# Mutating a nanobody against antitoxin HicB

The target is the bacterial antitoxin HicB.

Target sequence: MLTYKDYIAKISFDEDENIFHGEIINLRDVITFQGSSVDELKKAFVESVDDYLNFCKTRNEKPDTPLNGFVSLQIPLDTQKKLYNAAKLSGKEFDEWAVDTLQKQAVV

Starting nanobody, numbered sequentially along the chain: EVQLVESGGGLVQTGDSLRLSCAASGSVSEDDAMAWFRQAPGKQRELVARVAKGDTKRYADFAKVRFTISRDTAKQTVYLQMSSLRPEDTAVYYCAVFRGDDDYWGQGTQVTVSS

Structure prediction before any mutation:
Amino acid sequence: MLTYKDYIAKISFDEDENIFHGEIINLRDVITFQGSSVDELKKAFVESVDDYLNFCKTRNEKPDTPLNGFVSLQIPLDTQKKLYNAAKLSGKEFDEWAVDTLQKQAVV
Amino acid sequence: EVQLVESGGGLVQTGDSLRLSCAASGSVSEDDAMAWFRQAPGKQRELVARVAKGDTKRYADFAKVRFTISRDTAKQTVYLQMSSLRPEDTAVYYCAVFRGDDDYWGQGTQVTVSS
Repeated sequence: MLTYKDYIAKISFDEDENIFHGEIINLRDVITFQGSSVDELKKAFVESVDDYLNFCKTRNEKPDTPLNGFVSLQIPLDTQKKLYNAAKLSGKEFDEWAVDTLQKQAVV
Repeated sequence: EVQLVESGGGLVQTGDSLRLSCAASGSVSEDDAMAWFRQAPGKQRELVARVAKGDTKRYADFAKVRFTISRDTAKQTVYLQMSSLRPEDTAVYYCAVFRGDDDYWGQGTQVTVSS
């Protein structure tokens, strides 16, 4: 994954087109870029972030950031049921229990 | 002194596809950004899609699955391919070019999606 100015990009390789695709993650809008080499891809990533930030500035709009305190996860149904049961047994609201649990596992 | 002419709007039915085109006159380089905006009656103009230097693209959340922006730099033309149209897509669609600190806008093309 690539990082620039706190933005994070997911990279994939398109075997059919023989090109790298990038997408900036955890934003409301979709921002994509591409490159035919690692150097082109990294340059395209930096340019896509700078274009996004400059465009937001010229329109007096606050840009989204991937690290804004929100994460959306797709969880298998059986696991989701177990997580809700664990929170219930702890006596906490789900969001509170989940954040507390994640904080305990996040070891720096 | 960039002039923009949109075309391809019209009346269509829910589920239809439509391709908008915008031709620029005057000098537009591959470093300039081109975009589609839309404005429904009583609403603020909102970004639909933008293509910038290096073919970097940005889509509004409502457009990310159903709409595709592309451009032909040699023809100085930007396209918006719209599919699976819905009544809420009814709006005037505007083409824009952003060059440095300047922005240029077309007069717009009406898209009306009936149920």

All structures and changes in binding here are computed by a model, not measured.

## Round 1: Ala52Asp and Lys53His

In the binder's CDR2 loop, Ala52 grazes target Asp51 and Lys53 grazes target Glu47, both on a helix. Would you expect these mutations to destabilise the complex relative to the incumbent, the best design so far?

Result: Yes, the predicted complex is greatly destabilised. The model cannot place the binder reliably. Adding an acid and removing a positive charge probably suits this acidic patch poorly.

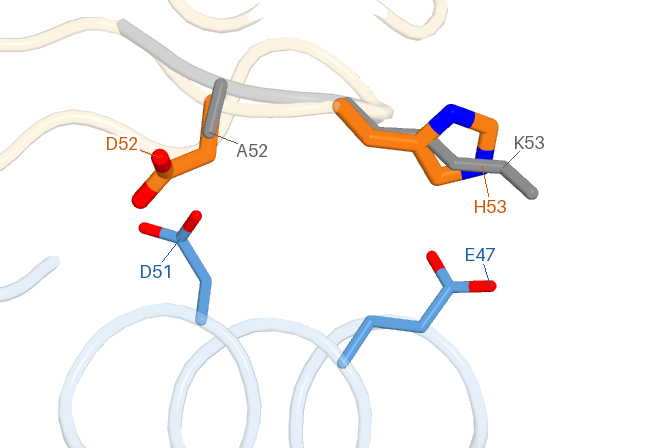
Ala52Asp and Lys53His overlaid on the incumbent's pose near target Glu47 and Asp51, with old side chains gray, new ones orange and target residues blue. Only one of the repeated predictions is pictured each time, with dashes for its possible hydrogen bonds; a bond that most other predictions lack is treated as absent in the text.

## Round 2: Tyr59Glu

Binder Tyr59, in CDR2, hydrogen-bonds backbone to backbone with Val30 on a target strand. Should the glutamate variant bind less or more avidly than the incumbent?

Result: Far less avidly, by prediction, with no dependable pose. Glutamate has the same backbone atoms, so the ring may help hold them in position.

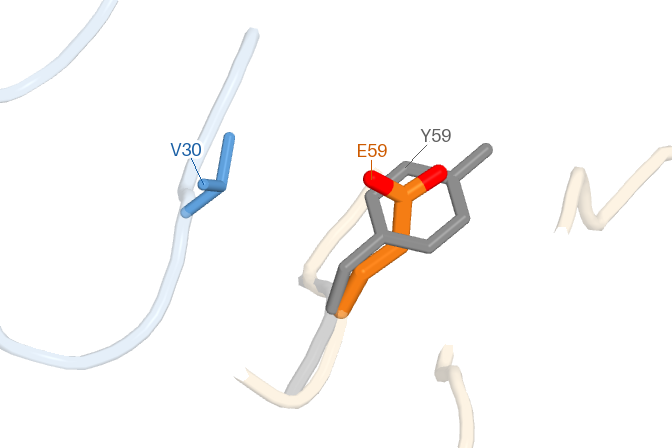
Tyr59Glu overlaid on the incumbent's pose beside target Val30.

## Round 3: Lys53Tyr and Thr56His

Binder Lys53 brushes target Glu47, while Thr56, also in CDR2, hydrogen-bonds to the backbone of target Thr32 and rests against target Ser48. Does this variant outperform the incumbent?

Result: No, it is predicted to underperform badly. Its placement is uncertain. The rings may fit poorly where the target's strand meets its helix, though neither mutation is isolated.

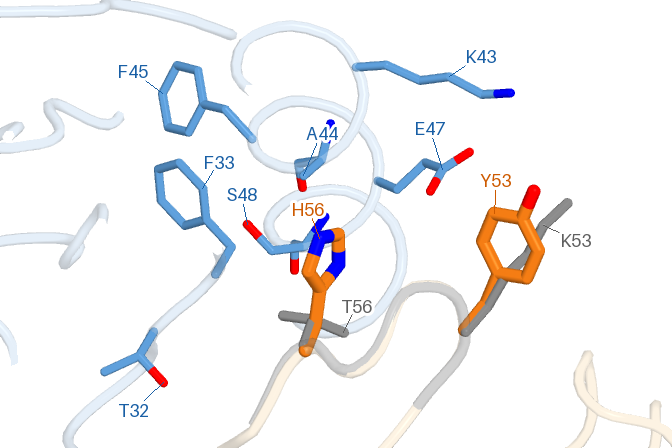
Lys53Tyr and Thr56His overlaid on the incumbent's pose near target Thr32, Glu47 and Ser48.

## Round 4: Asp103Leu

Binder Asp103, in CDR3, has no consistent contact with the target. Would you expect leucine to destabilise the complex?

Result: No, predicted stability stays about the same. Leu103 skims target Arg59, and binder Leu47 and Arg58 settle against target Phe55. These additions bring no clear benefit, so the incumbent stays.

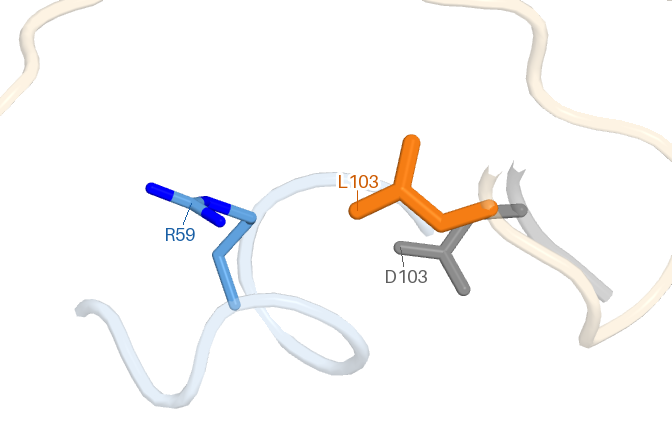
Asp103Leu beside target Arg59.

## Round 5: Phe98His

Binder Phe98, in CDR3, lies against Phe55 on the target helix. Will the histidine variant bind less or more avidly?

Result: About equally avidly in the model, and the incumbent stays. His98 only brushes target Phe55, and binder Thr56 loses its hydrogen bond. Binder Leu47 and Arg58 now meet target Phe55, perhaps compensating.

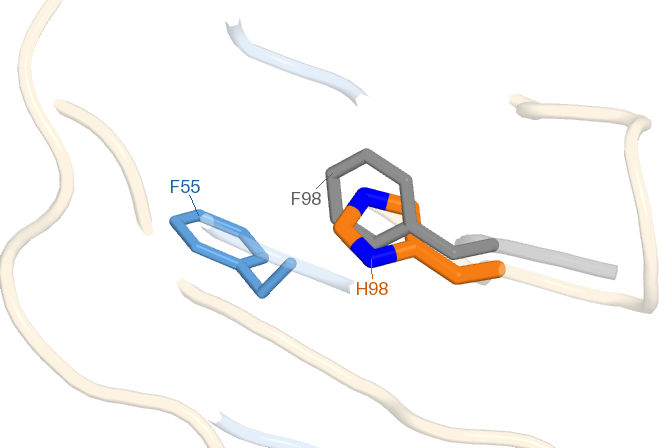
Phe98His beside target Phe55.

## Round 6: Arg58Ser

Binder Arg58, in CDR2, forms a salt bridge with target Asp29 and presses against that residue and target Ile31 and Tyr52. Does serine outperform it?

Result: No, predicted binding is far worse, and no convincing pose emerges. Serine is probably too short to fill this site or reach the acid.

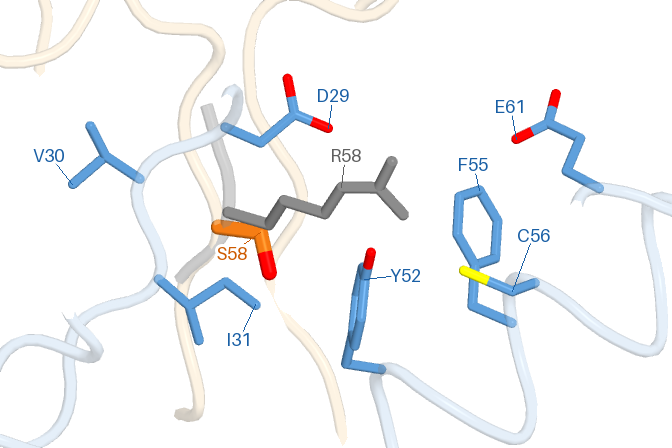
Arg58Ser near target Asp29, Ile31 and Tyr52.

## Round 7: Asp55Glu and Tyr59Met

Binder Asp55, in CDR2, lightly touches target Thr32 and Gln34, and Tyr59 pairs with the backbone of target Val30. Would you expect these mutations to destabilise the complex?

Result: Yes, severely, according to the model, which cannot settle on a pose. Losing the ring at 59 may again matter, although the longer acid could contribute.

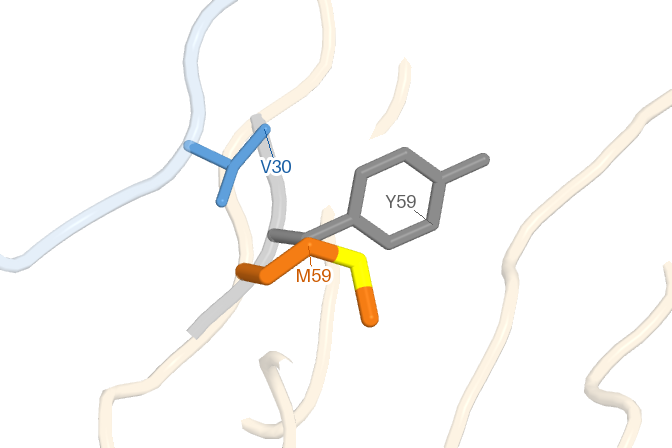
Tyr59Met beside target Val30.

## Round 8: Lys53Tyr and Tyr59Arg

Binder Lys53 sits at the edge of target Glu47, and Tyr59 bonds to the target strand at Val30. Should this variant bind less or more avidly?

Result: Much less avidly, the model predicts, and the docking is unreliable. Both positions have featured in earlier losses, so either mutation could be responsible.

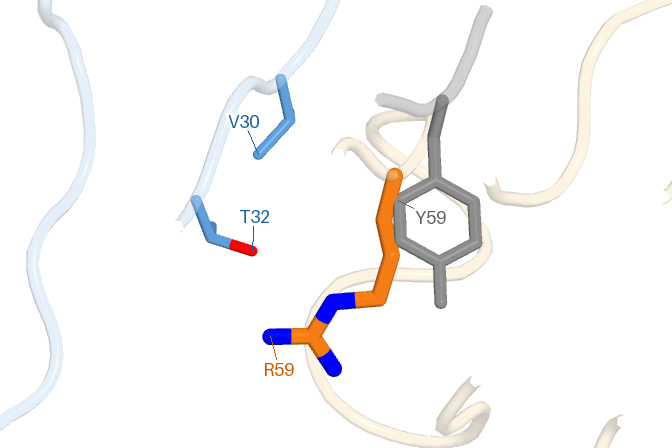
Tyr59Arg near target Val30 and Thr32.

## Round 9: Arg50Ser and Arg58Pro

Binder Arg50, in CDR2, forms a salt bridge with target Asp51 and leans on target Phe55. Binder Arg58 bridges to target Asp29. Does this variant outperform the incumbent?

Result: No, its predicted binding falls far behind, without a trustworthy pose. Neither replacement can form a salt bridge, and proline may distort the binder's strand.

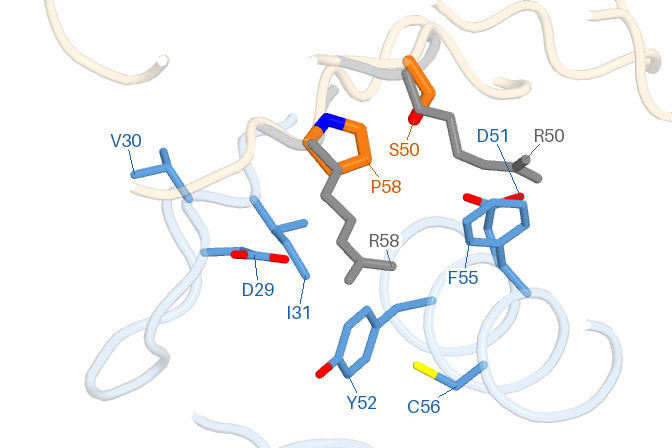
Arg50Ser and Arg58Pro overlaid on the incumbent's pose near target Asp29, Asp51 and Phe55.

## Round 10: Ala52Pro and Tyr59Arg

Binder Ala52 just reaches target Asp51, and Tyr59 makes its backbone bond to target Val30. Would you expect this pair to destabilise the complex?

Result: Yes, the computed loss is large, and the binder's position is unresolved. Tyr59Arg is common to this round and round 8, making it a suspect, but proline could also strain CDR2.

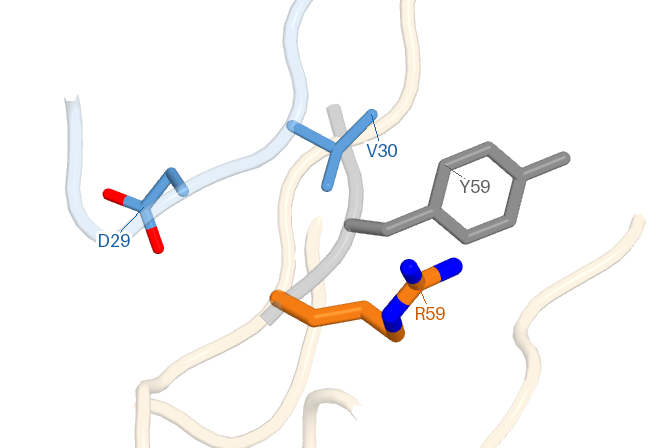
Tyr59Arg near target Asp29 and Val30.

## Round 11: Arg58Tyr and Phe98Leu

Binder Arg58 contacts target Asp29, Ile31 and Tyr52, while Phe98 meets target Phe55. Will this variant bind less or more avidly?

Result: Less avidly, by prediction, with an uncertain pose. Tyrosine may be a poor shape for the site beside target Asp29, though leucine's effect cannot be separated out.

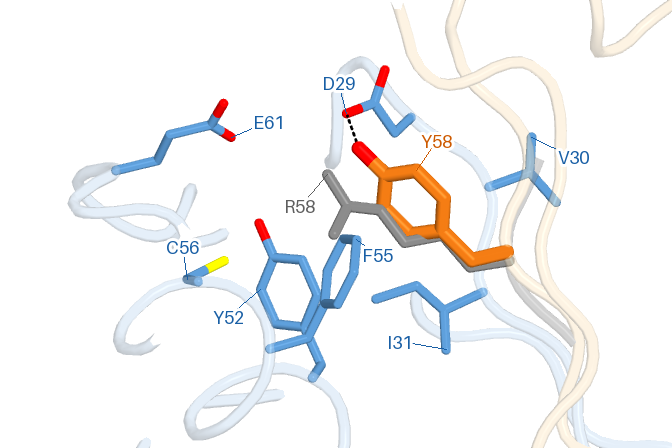
Arg58Tyr near target Asp29, Ile31 and Tyr52.

## Round 12: Ala52Arg and Tyr59His

Binder Ala52 makes glancing contact with target Asp51, and Tyr59 pairs with target Val30. Does this variant outperform the incumbent?

Result: No, it underperforms in the model. Arg52 lies against target Asp51 and forms a salt bridge, and His59 keeps the backbone bond, but binder Thr56 loses its bond to target Thr32. The long arginine may nudge CDR2 out of position, or histidine may only partly replace tyrosine.

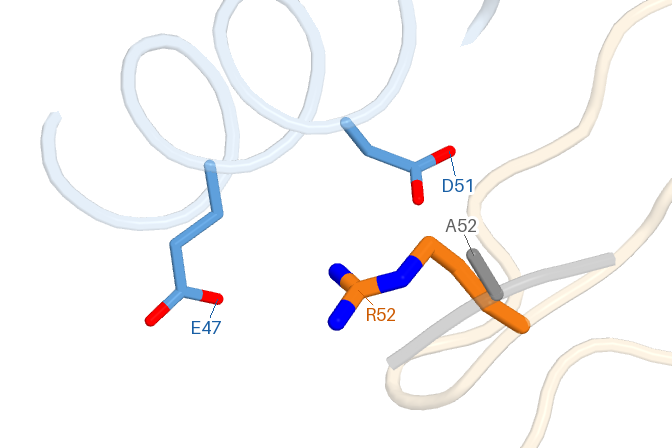
Ala52Arg near target Glu47 and Asp51.

## Round 13: Arg50Lys and Asp55Val

Binder Arg50 engages target Asp51 and Phe55, while Asp55 skims target Thr32 and Gln34. Would you expect these mutations to destabilise the complex?

Result: Yes, predicted stability drops sharply, and no clear pose remains. Lysine keeps the positive charge, so the likelier cause is valine, whose branched, nonpolar side chain may not suit this polar spot.

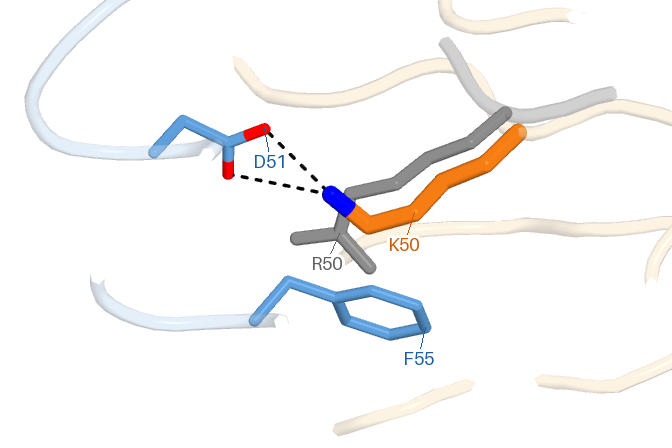
Arg50Lys near target Asp51 and Phe55.

## Round 14: Asp55Asn and Thr56Ile

Binder Asp55 lightly touches target Thr32 and Gln34, and Thr56 bonds to the backbone of target Thr32 and contacts target Ser48. Should this variant bind less or more avidly?

Result: More avidly, the model predicts, and it becomes the incumbent. Asn55 hydrogen-bonds to target Gln34, while Ile56 gives up threonine's bond and nestles against target Glu47 and Ser48. Shedding a negative charge near an acidic helix and adding close packing could both help, but neither mutation is tested alone.

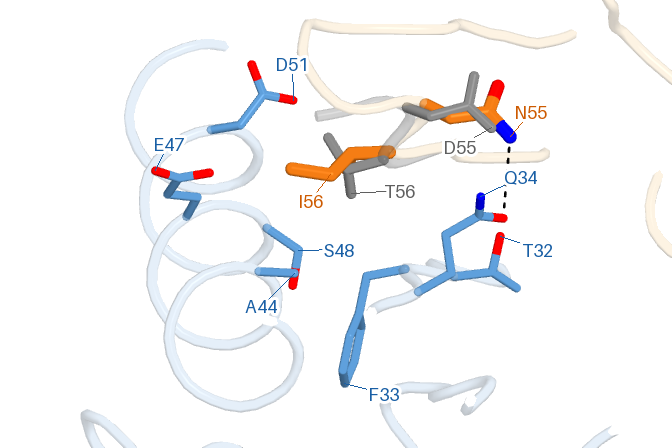
Asp55Asn and Thr56Ile near target Thr32, Gln34, Glu47 and Ser48.

## Round 15: Arg58His and Arg99Gln

Binder Arg58 holds its salt bridge to target Asp29 and contacts target Ile31 and Tyr52. Binder Arg99, in CDR3, has no lasting target contact. Does this variant outperform the incumbent?

Result: Yes, it is predicted to bind better and takes over as incumbent. His58 hydrogen-bonds to target Asp29 and fits against that residue and target Ile31, Tyr52 and Phe55, while binder Phe98 loses its packing on target Phe55. A compact polar ring may serve both the acid and its hydrophobic neighbours. Gln99 makes no regular contact but could act indirectly.

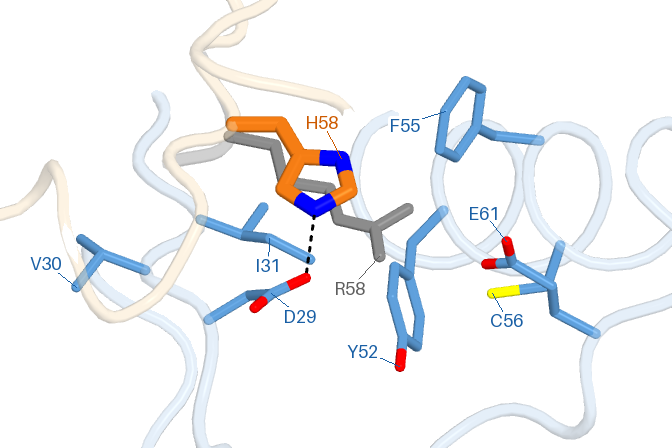
Arg58His near target Asp29, Ile31, Tyr52 and Phe55.

## Round 16: Lys53Arg

In the current incumbent, binder Lys53 has no persistent target contact. Would you expect arginine to destabilise the complex?

Result: No, computed stability is about unchanged, so lysine stays. Arg53 forms a salt bridge with target Glu47, but at the rim of an interface, water probably competes with such a pair.

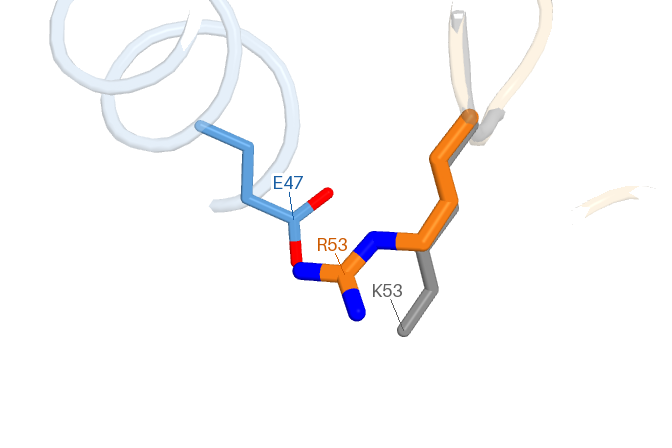
Lys53Arg beside target Glu47.

## Round 17: Ala52Arg and Asn55Gly

Binder Ala52 grazes target Asp51, and Asn55 both hydrogen-bonds to and rests on target Gln34. Will this variant bind less or more avidly?

Result: Far less avidly, by prediction, and the pose becomes doubtful. Glycine removes the amide that meets target Gln34 and may loosen the loop, while arginine may crowd it.

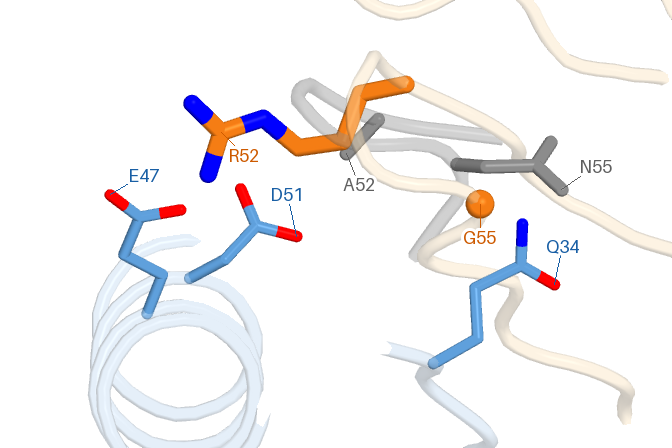
Ala52Arg and Asn55Gly near target Gln34, Glu47 and Asp51.

## Round 18: Arg50Lys

Binder Arg50 bridges to target Asp51 and lies against target Phe55. Does lysine outperform it?

Result: No, predicted performance is on par, and arginine stays. Lys50 keeps the salt bridge but not the packing, suggesting that charge matters most here. This also points to Asp55Val in round 13, although the incumbent has since changed.

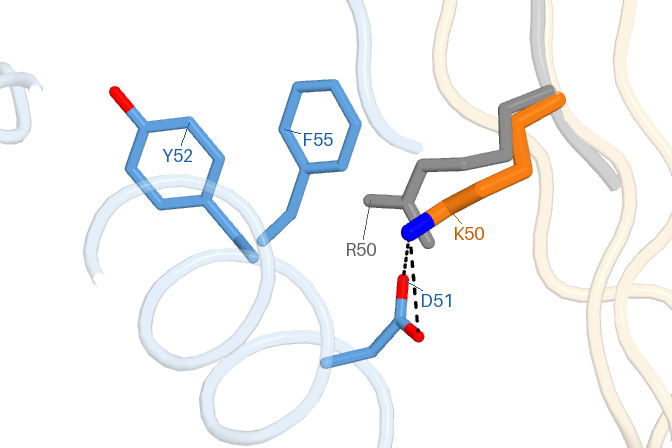
Arg50Lys near target Asp51, Tyr52 and Phe55.

## Round 19: Asp103Leu

Binder Asp103 still makes no consistent target contact. Would you expect leucine to destabilise the current complex?

Result: No, the complex is predicted to be stabilised, and this variant becomes the incumbent. Leu103 only brushes target Thr58 and Arg59, but binder Phe98 now lies against target Phe55 and Thr58, while binder Tyr59 loses its packing on target Val30. Leucine may help seat CDR3 on the helix. It perhaps made little difference in round 4 because Phe98 already met target Phe55 then.

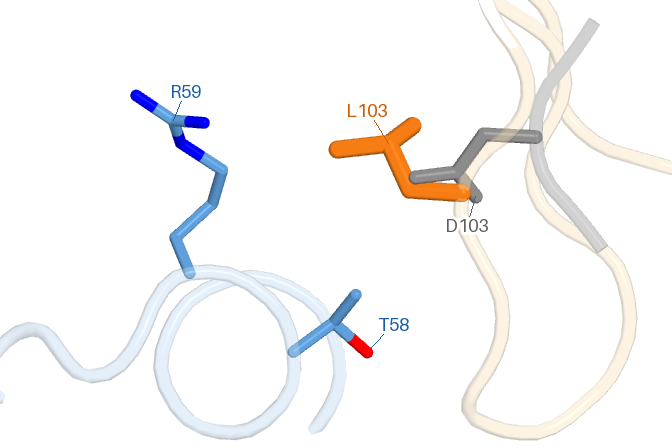
Asp103Leu near target Thr58 and Arg59.

## The final design

The best design carries Asp55Asn, Thr56Ile, Arg58His, Arg99Gln and Asp103Leu. It is predicted to bind far better than the starting nanobody, with a confidently modelled interface.

Final sequence: EVQLVESGGGLVQTGDSLRLSCAASGSVSEDDAMAWFRQAPGKQRELVARVAKGNIKHYADFAKVRFTISRDTAKQTVYLQMSSLRPEDTAVYYCAVFQGDDLYWGQGTQVTVSS

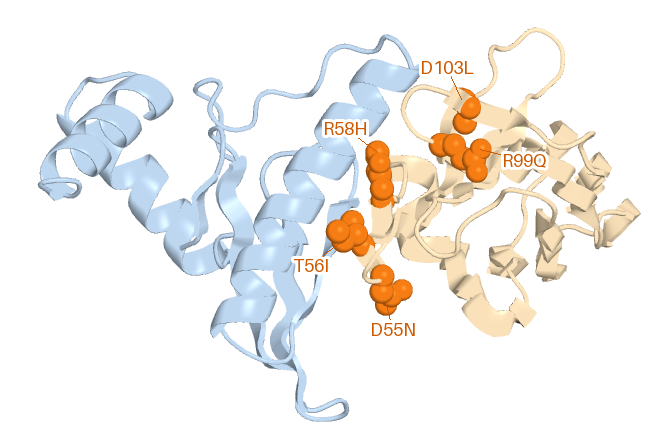
The final complex, with the target pale blue, the binder pale orange and the mutated side chains as orange spheres.

## What HicB wants from a binder

The predictions favor a CDR2 that pairs with the target's strand, through the backbones of binder Lys57 and Tyr59 to target Thr32 and Val30. They favor a positive side chain at binder position 50 for target Asp51, and histidine at 58 to meet both target Asp29 and the hydrophobic residues nearby. Asparagine at 55, bonding to target Gln34, works together with isoleucine at 56, lying against target Glu47 and Ser48.

Around target Phe55, the model favors hydrophobic cover from binder Phe37, Leu47 and Phe98, supported by leucine at 103. Framework residues complete the rim, with binder Arg45, Asp61 and Lys64 meeting target Arg59, Arg28 and Val30 respectively.

The predictions argue against replacing binder Tyr59 or shrinking position 58 to serine. Variants that replace Ala52, put tyrosine at 53, or put glutamate, valine or glycine at 55 also fare poorly, though always alongside another mutation. Extra salt bridges to the acidic helix bring no predicted gain in the variants tried.